# Refining a minibinder against a FeoA-like domain

The target was a ferrous iron transporter FeoA-like domain-containing protein from Vagococcus, possibly just one domain of it: MKALVDGEVNKEYVFVGFSNESSNEKYLADLGLVYGTSIRIMSAIENAQMVIYFQNNRLGIDHNVAKGIMIEEKESVGTHDLITLNELNAGETGIIKNIIGQNAIRRRLMDMGMTKGTPVKLIKVAPLGDPIELKIRGYQLSLRKSEAELIFIERG

The starting design was a 68-residue minibinder: NNPGEKYAFASSGMTMFELLMAYMESIMIVKKLIKKSKDSKEKELLKEQLETLKDMFDVLYKIIKEQQ

Folding the sequences together gives this model.
């Protein structure tokens, strides 16, 4: 985990939060800068303002805002290898990237807290792979195998 | 400009005009770095950054002017 100011131009990162109190936090979150959002650095001049790209936005920020944006290496967490939630091992963590299936089941999973960018930890799996028990948003949740197969995540 | 892209700006402690002037300064710095560069790959990356900075400057300039 490092500050955005230490990032490399044309490299993609994952947003993991703010390191300090900032009046811009709500504004940036409303633009789609939330935990797990991919960021690409478009321009970074030493000790000057930056330009980043995320969620179809080009964002121009000054150095102070950039110092408060925390990022992680996308390559270090295997961001190109999506798996289903059903494929996690006990004790492993992941970030929800996509939910597939019919609208009704997708809405139900989202209502249970399965939203894009949300961290999830697998607690245990019953002997037949069903149900699974996971931790999300600070609480524990049980899912059927048929539900977990619809949820795509990135390990880490 | 790519179709469908949105432009946004955020600062802490700078006015929008101060941010505009800071982008102009960055443009001047990158132009100098391009002139000094002897590596074709480095020069190409700097040129991409220059185009990005010019786009941001132009958009911010229009926003400031529309607020008058």
């Amino acid at each position: 985990m490092k500050a955005l100011v230490d990032g490399e131009v044309n490299k993609e990162y994952v947003f993991v939060g703010f390191s300090n109190e900032s009046s811009n936090e709500k504004y940036l979150a409303d633009l789609g800068l939330v935990y797990g959002t991919s960021i690409r650095i478009m321009s970074a001049i030493e000790n000057a303002q930056m330009v980043i790209y995320f969620q179809n936005n080009r964002l121009g920020i000054d150095h102070n805002v950039a110092k408060g944006i925390m990022i992680e290496e996308k390559e270090s967490v295997g961001t190109h290898d999506l798996i289903t939630l059903n494929e996690l091992n006990a004790g492993e963590t992941g970030i929800i990237k996509n939910i597939i299936g019919q609208n009704a089941i997708r809405r139900r999973l989202m209502d249970m807290g399965m939203t894009k960018g949300t961290p999830v930890k697998l607690i245990k799996v019953a002997p037949l792979g069903d149900p699974i028990e996971l931790k999300i948003r600070g609480y524990q949740l049980s899912l059927r195998k048929s539900e977990a197969e619809l949820i795509f995540i990135e390990r880490g | 400009n790519n179709p469908g892209e949105k432009y946004a700006f955020a600062s802490s402690g700078m006015t929008m005009f101060e941010l505009l002037m800071a982008y102009m300064e960055s443009i001047m710095i990158v132009k100098k770095l391009i002139k000094k560069s002897k590596d074709s790959k480095e020069k190409e990356l700097l040129k991409e950054q220059l185009e990005t900075l010019k786009d941001m400057f132009d958009v911010l300039y229009k926003i400031i002017k529309e607020q008058q």

The binder laid a short strand, residues 6 to 10, against the target strand containing R58 and G60, pairing backbone to backbone. Its first helix rested on target Q49, V51 and I45, while its second ran from target V9 and N10, past S43, to R58.

All structures and binding outcomes here were predicted, and none was measured. Each step applied one or more changes to the baseline, the best design so far.

## The strand and its neighbouring helices

Step 1 combined E5D, S12H, L19Y and L53N, and the modelled interface deteriorated sharply. In the baseline, binder E5 formed a salt bridge with target R58, S12 hydrogen-bonded through its backbone to target D62 and N64, and L19 and L53 supplied packing. The variant had no reliable placement, so no single change could be blamed.

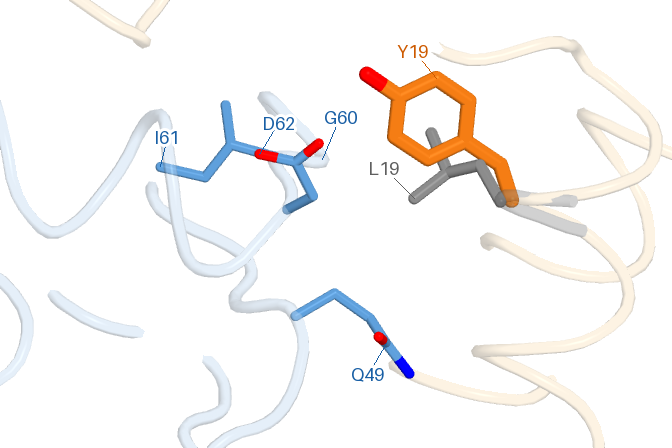
L19Y overlaid on the earlier pose near target Q49 and D62, with the old side chain gray, the new one orange and target residues blue. These views use one predicted model apiece and draw its polar contacts as dashes; the text goes by what most predictions agree on, which may be fewer bonds.

Step 2 made only F9L, in the binder strand, and the modelled interface deteriorated greatly. Leucine still lay against target G60 and added a backbone hydrogen bond to target Y27, although binder D55 lost its salt bridge to target R58. These shifts hardly explain so large a loss. The broad aromatic ring may have supported the strand in a way leucine could not.

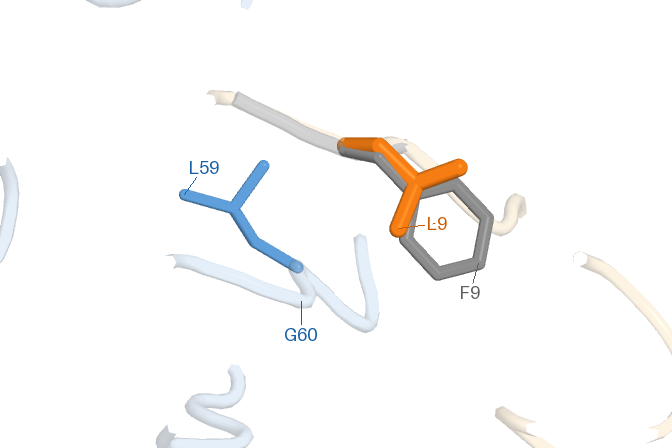
F9L beside target L59 and G60.

With F9I, L19Y, Y23V and Q49F, step 3 also brought a steep deterioration in the model. It removed the ring over target G60, binder Y23's hydrogen bonds to the target backbone, and binder Q49's polar grip on target S43 and A44. The resulting pose was too uncertain to interpret.

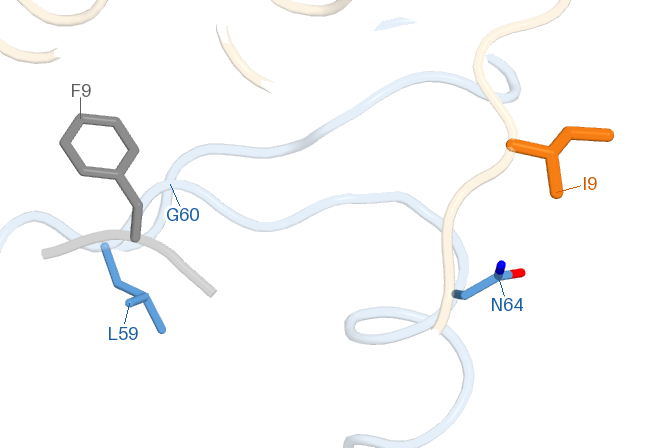
F9I superimposed on the earlier pose, with target L59, G60 and N64.

## The helix faces and the surface around target S43

Step 4 trimmed the second helix with L53A, and the modelled interface deteriorated. Leucine had rested against target S43, whereas alanine kept no consistent contact. Binder Q49 also lost its hydrogen bond to that serine. A methyl group was probably too short to span the gap.

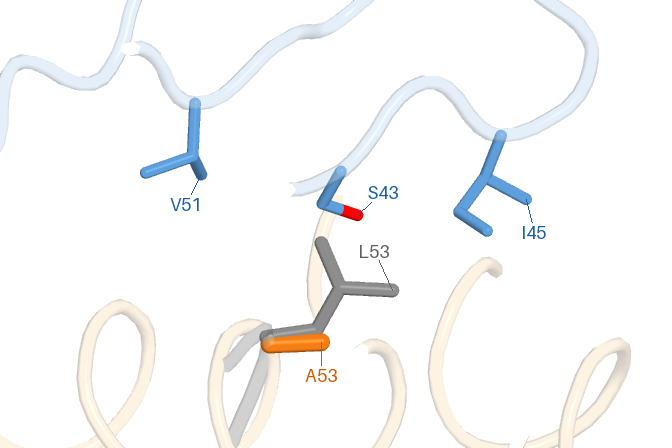
L53A with target S43, I45 and V51.

A8F, Y23K, Q49M and D55E followed in step 5, where the modelled interface deteriorated markedly. Binder F8 kept the strand pairing and reached target L31 and N57. However, binder K23 gave up packing on target V51, M49 could not reproduce glutamine's hydrogen bonds, and E55 only grazed target R58. Those losses may have outweighed the added packing.

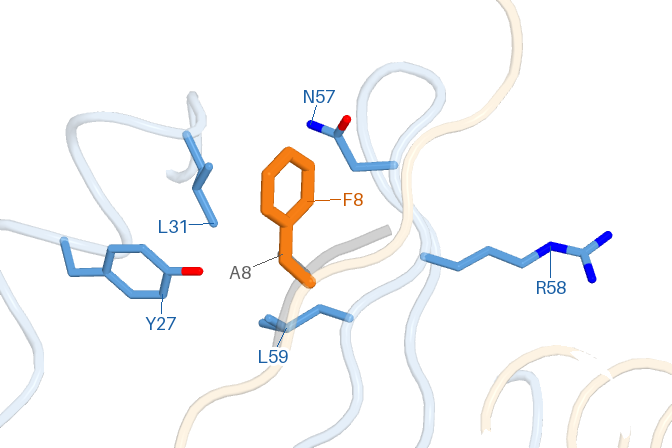
A8F among target Y27, L31 and N57.

Step 6, L53T, left the modelled interface about level. Threonine replaced leucine's packing on target S43 with a hydrogen bond, while binder Q49 lost its own bond to that residue. This suggested that a polar contact could stand in for a hydrophobic one here. The starting design remained the baseline.

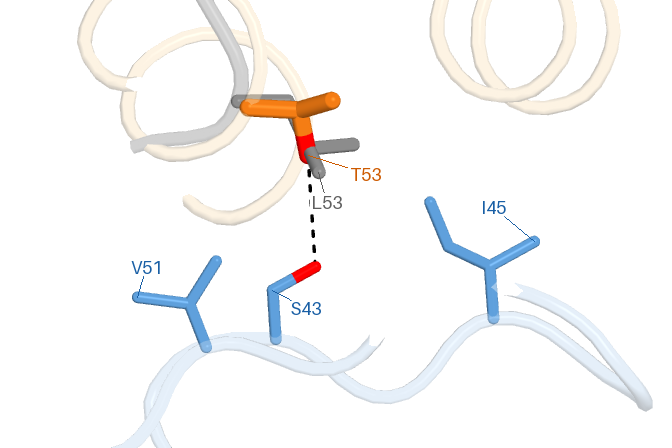
L53T facing target S43, I45 and V51.

The modelled interface deteriorated with M56E in step 7. In the second helix, methionine had packed against target V51, R58 and L59. Glutamate no longer reached L59 and formed no salt bridge with R58, and binder Y23 lost its hydrogen bonds to the target backbone. A charge was probably a poor match for this partly hydrophobic patch, even with an arginine nearby.

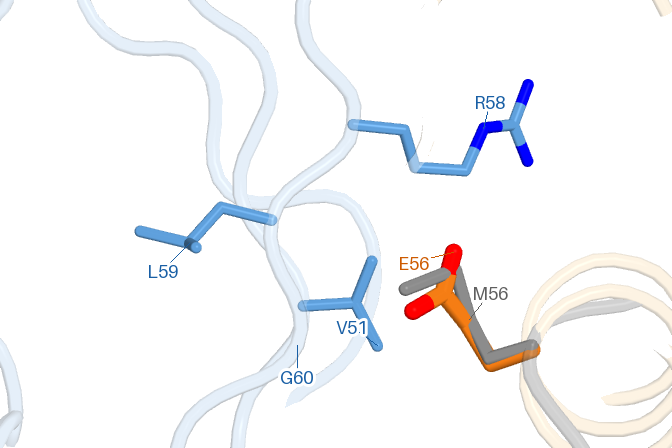
M56E against target V51, R58 and L59.

## Contacts around target R58 and V51

Step 8 introduced E5A, Y7L, A10K and Q49M, and the modelled interface deteriorated severely. Binder E5 and Y7 had both leaned on target R58, the small A10 had sat against target Y27, and binder Q49 had bonded to target S43. No trustworthy pose emerged to show which loss mattered.

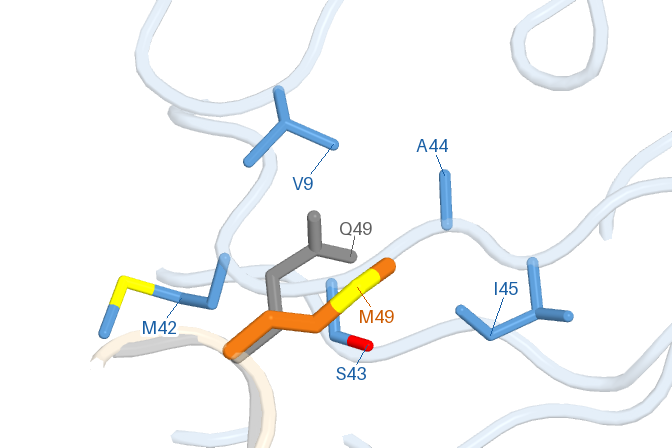
Q49M laid onto the earlier pose, near target V9, S43 and A44.

In step 9, S12L, L45Q, Q49W and T52L likewise caused a large deterioration in the model. Binder L45 had covered target V9 and N10, Q49 had met target S43, and T52 had touched target V51. Larger groups at 49 and 52 may have crowded the second helix, but the complex was too uncertain to confirm this.

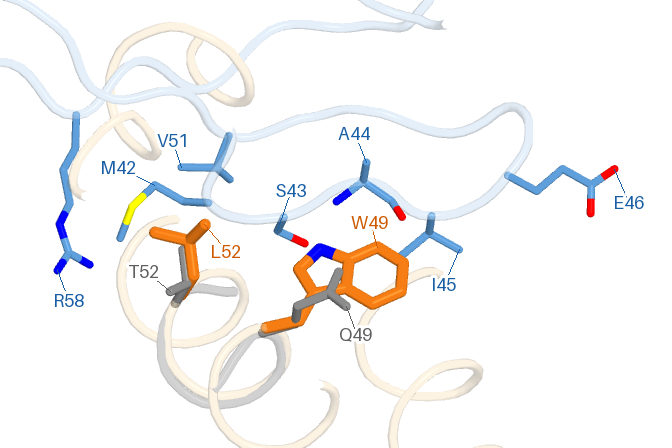
Q49W and T52L overlaid on the earlier pose, by target S43, I45 and V51.

Step 10 brought together E5D, F9I, S26A and L53I, and the modelled interface deteriorated. Binder D5 kept the salt bridge with target R58 and hydrogen-bonded to target Y53, while A26 and I53 gained packing on target I45. Binder I9, though, lost contact with target G60. Losing the ring was a plausible cause given step 2, but was not isolated here.

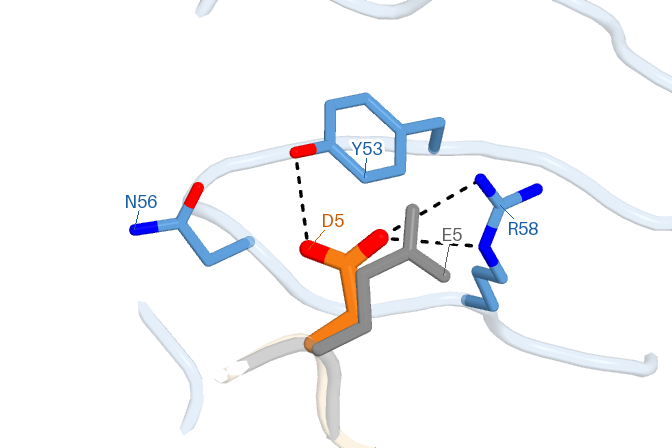
E5D with target Y53, N56 and R58.

After E5K, A8V, F9G and L19F in step 11, the modelled interface had deteriorated heavily. Lysine put a positive charge where glutamate had paired with target R58, and glycine removed the side chain covering target G60. Either could have been costly, but no dependable pose was available to tell.

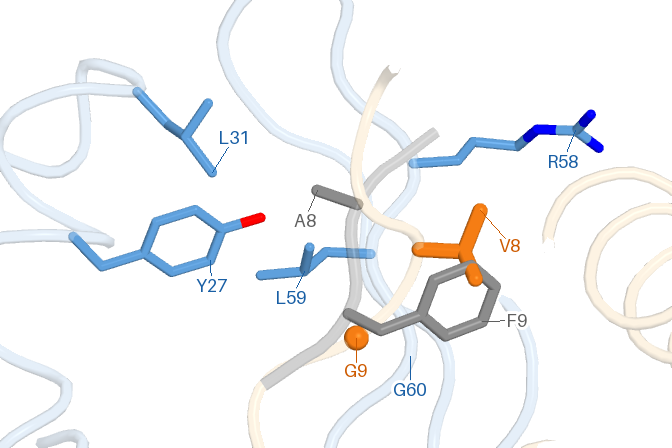
A8V and F9G superimposed on the earlier pose, with target Y27, L31 and G60.

Step 12 tried L53R, and the modelled interface was essentially unchanged. Arginine kept the packing on target S43, hydrogen-bonded to it, and reached target I45 and the backbone of target Q49. Meanwhile, binder F9 and L19 lost packing on target G60 and D62, respectively. As with threonine, reaching S43 seemed to matter more than hydrophobicity. The baseline stayed put.

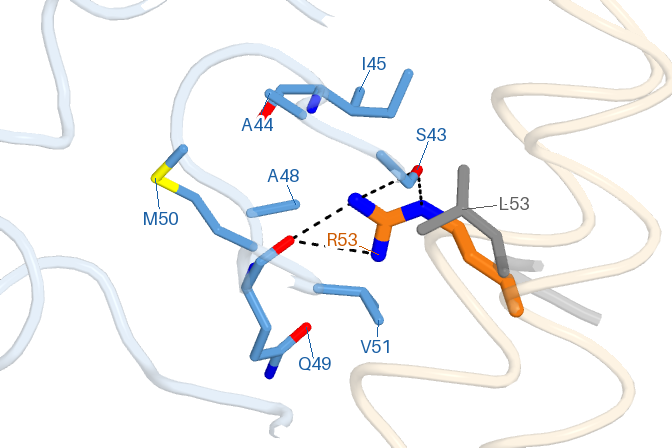
L53R alongside target S43, I45 and Q49.

## The strand pairing and the first helix

K6R, Y7K, L45Q and L53Q made up step 13, and the modelled interface deteriorated drastically. The binder adopted a different pose. Its residues 6 and 7, formerly against the target strand at R58, had no lasting contacts. Binder Q45 now bonded to target S23 and Q53 to the backbone of target G60, which apparently did not make up for the lost arrangement.

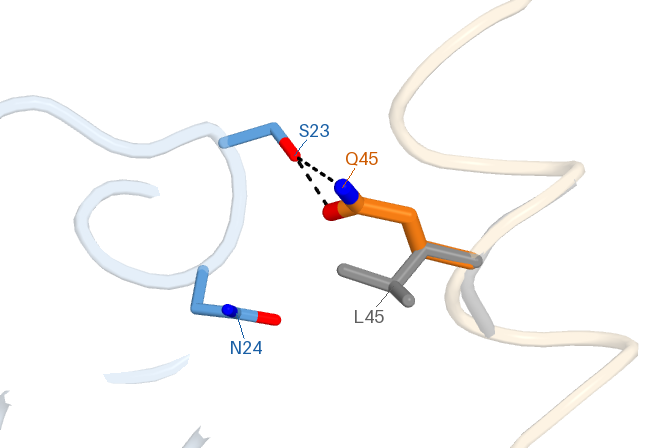
L45Q near target S23 and N24, with the old binder laid onto the new pose.

Step 14 tested Y7W, F9Y, L19A and L53I, and the modelled interface again deteriorated. Binder W7, Y9 and I53 preserved the packing on target R58, G60 and S43, and Y9 added a hydrogen bond to target Q49. But A19 lost leucine's packing on target Q49 and D62, and several hydrogen bonds elsewhere disappeared. Keeping a ring at position 9 was not enough in this combination.

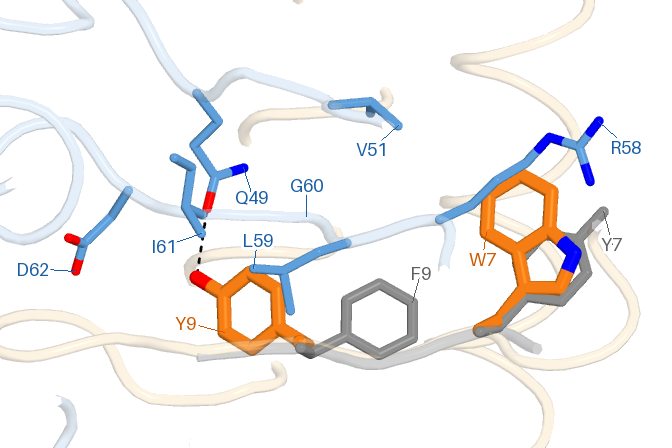
F9Y and Y7W, with target Q49, R58 and G60.

Step 15 made Y23F in the first helix, and the modelled interface improved. Phenylalanine retained the packing on target Q49 and V51 but gave up tyrosine's hydrogen bonds to the backbone of target M50 and I61. Binder M14 and I29 gained packing on target D62 and I45. The ring seemed to be the useful part, and the hydroxyl's bonds may not have repaid the cost of removing it from water. Y23F was carried into the new baseline.

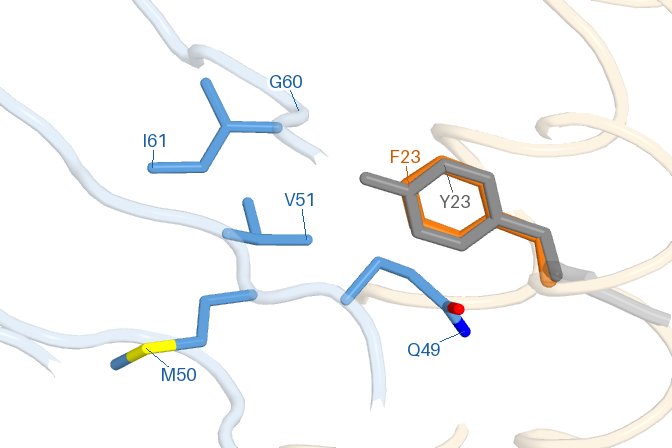
Y23F among target Q49, M50, V51 and I61.

## The rim of the interface and the strand side chains

D55T, in step 16, made little difference to the modelled interface. In this baseline, the aspartate in the second helix only brushed target R58, and threonine made no regular contact. There was probably little to lose. The change was not kept.

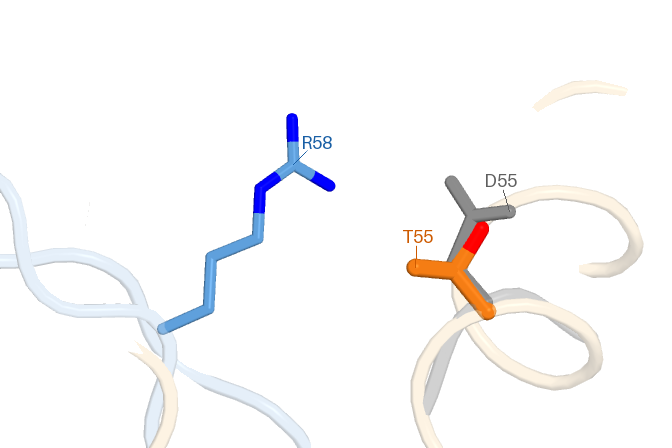
D55T near target R58.

The modelled interface also held steady in step 17, with L45V. Leucine had packed on target N10, while the shorter valine only skimmed target V9 and N10. Binder E48 regained a hydrogen bond to N10 and T52 picked up target M42, perhaps compensating. The baseline retained leucine.

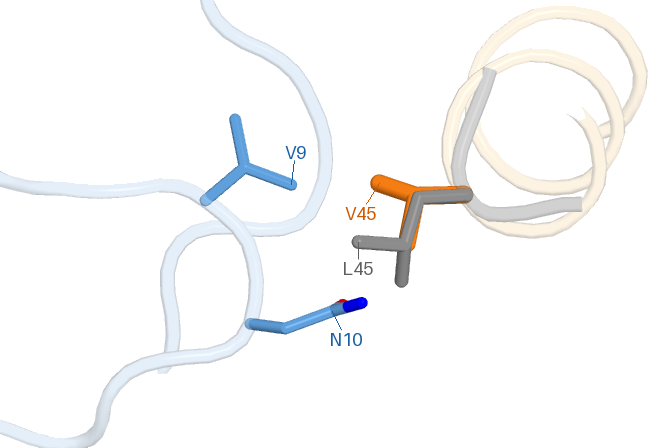
L45V beside target V9 and N10.

Step 18 made A8T, and the modelled interface neither improved nor deteriorated appreciably. Threonine preserved the backbone pairing with target R58 and G60 and added packing on target L31. The position evidently had room for more than alanine, but this contact alone brought no clear gain, and the change was dropped.

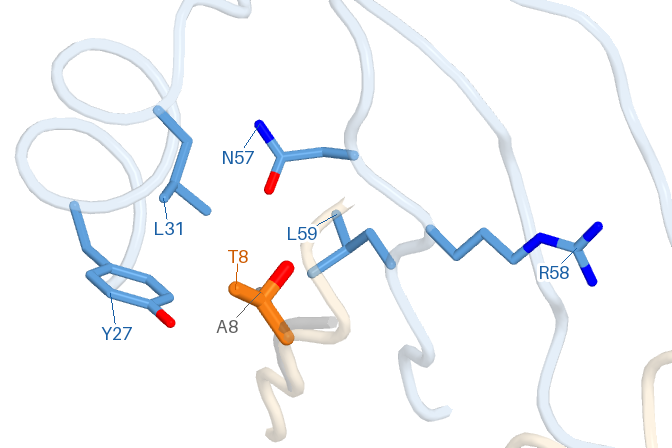
A8T with target Y27, L31 and L59.

Step 19 combined E5T, K6R, A8H and V30A, and the modelled interface improved. Binder H8 maintained the strand pairing, packed against target L31 and N57, and hydrogen-bonded to N57. Binder R6 kept its backbone bonds, T5 touched target R58 without a salt bridge, and A30 largely withdrew from target I45. In the first helix, F23 gained target G60 and S26 gained target A48 and Q49, while the strand's A10 lost its bond to target D62. Histidine's mix of ring and polar atoms plausibly suited its surroundings, but no change could be credited alone. All four were carried forward.

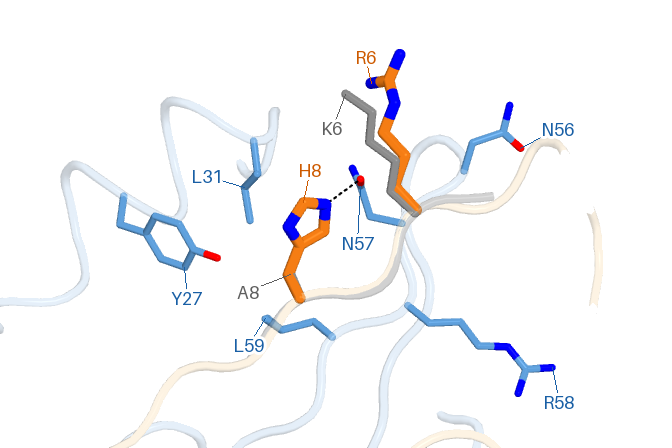
A8H and K6R, with target L31, N56, N57 and R58.

## What the target wants from a binder

The best design carried E5T, K6R, A8H, Y23F and V30A. Its predicted interface was confident and greatly improved over the start: NNPGTRYHFASSGMTMFELLMAFMESIMIAKKLIKKSKDSKEKELLKEQLETLKDMFDVLYKIIKEQQ

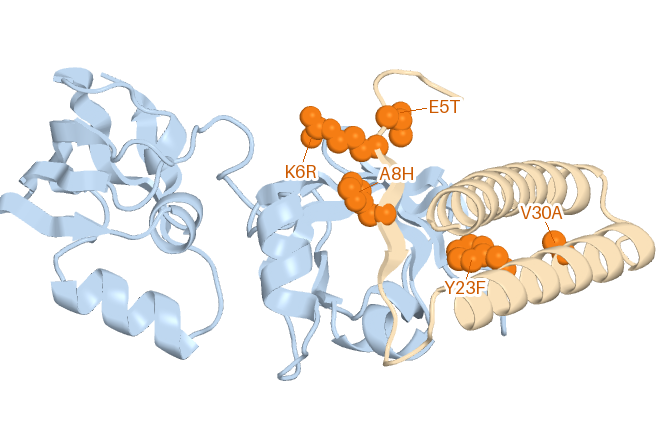
The final complex, with the target pale blue, the binder pale orange and side chains that differ from the start as orange spheres.

The predictions favored a binder strand paired through its backbone with target N56, R58 and G60, with binder Y7 against R58 and A10 against target Y27. Position 8 accommodated larger side chains reaching target L31, and histidine was part of the best combination. Phenylalanine was favored at position 9, although its role was unclear, as it had no steady target contact in the final model.

On the binder helices, the predictions favored phenylalanine over tyrosine at 23, against target Q49, and methionine over glutamate at 56, against target V51, R58 and L59. Position 53 needed to reach target S43, which leucine, threonine and arginine did comparably well. Binder Q49 appeared worth keeping for its packing and its bond to target A44, though it was only ever replaced alongside other changes. Positions 45 and 55 each tolerated the substitution tried alone, and the best design did without a salt bridge from position 5.

The models argued against leucine at 9, alanine at 53, a negative charge at 56, and combinations that pull the binder strand away from the target's.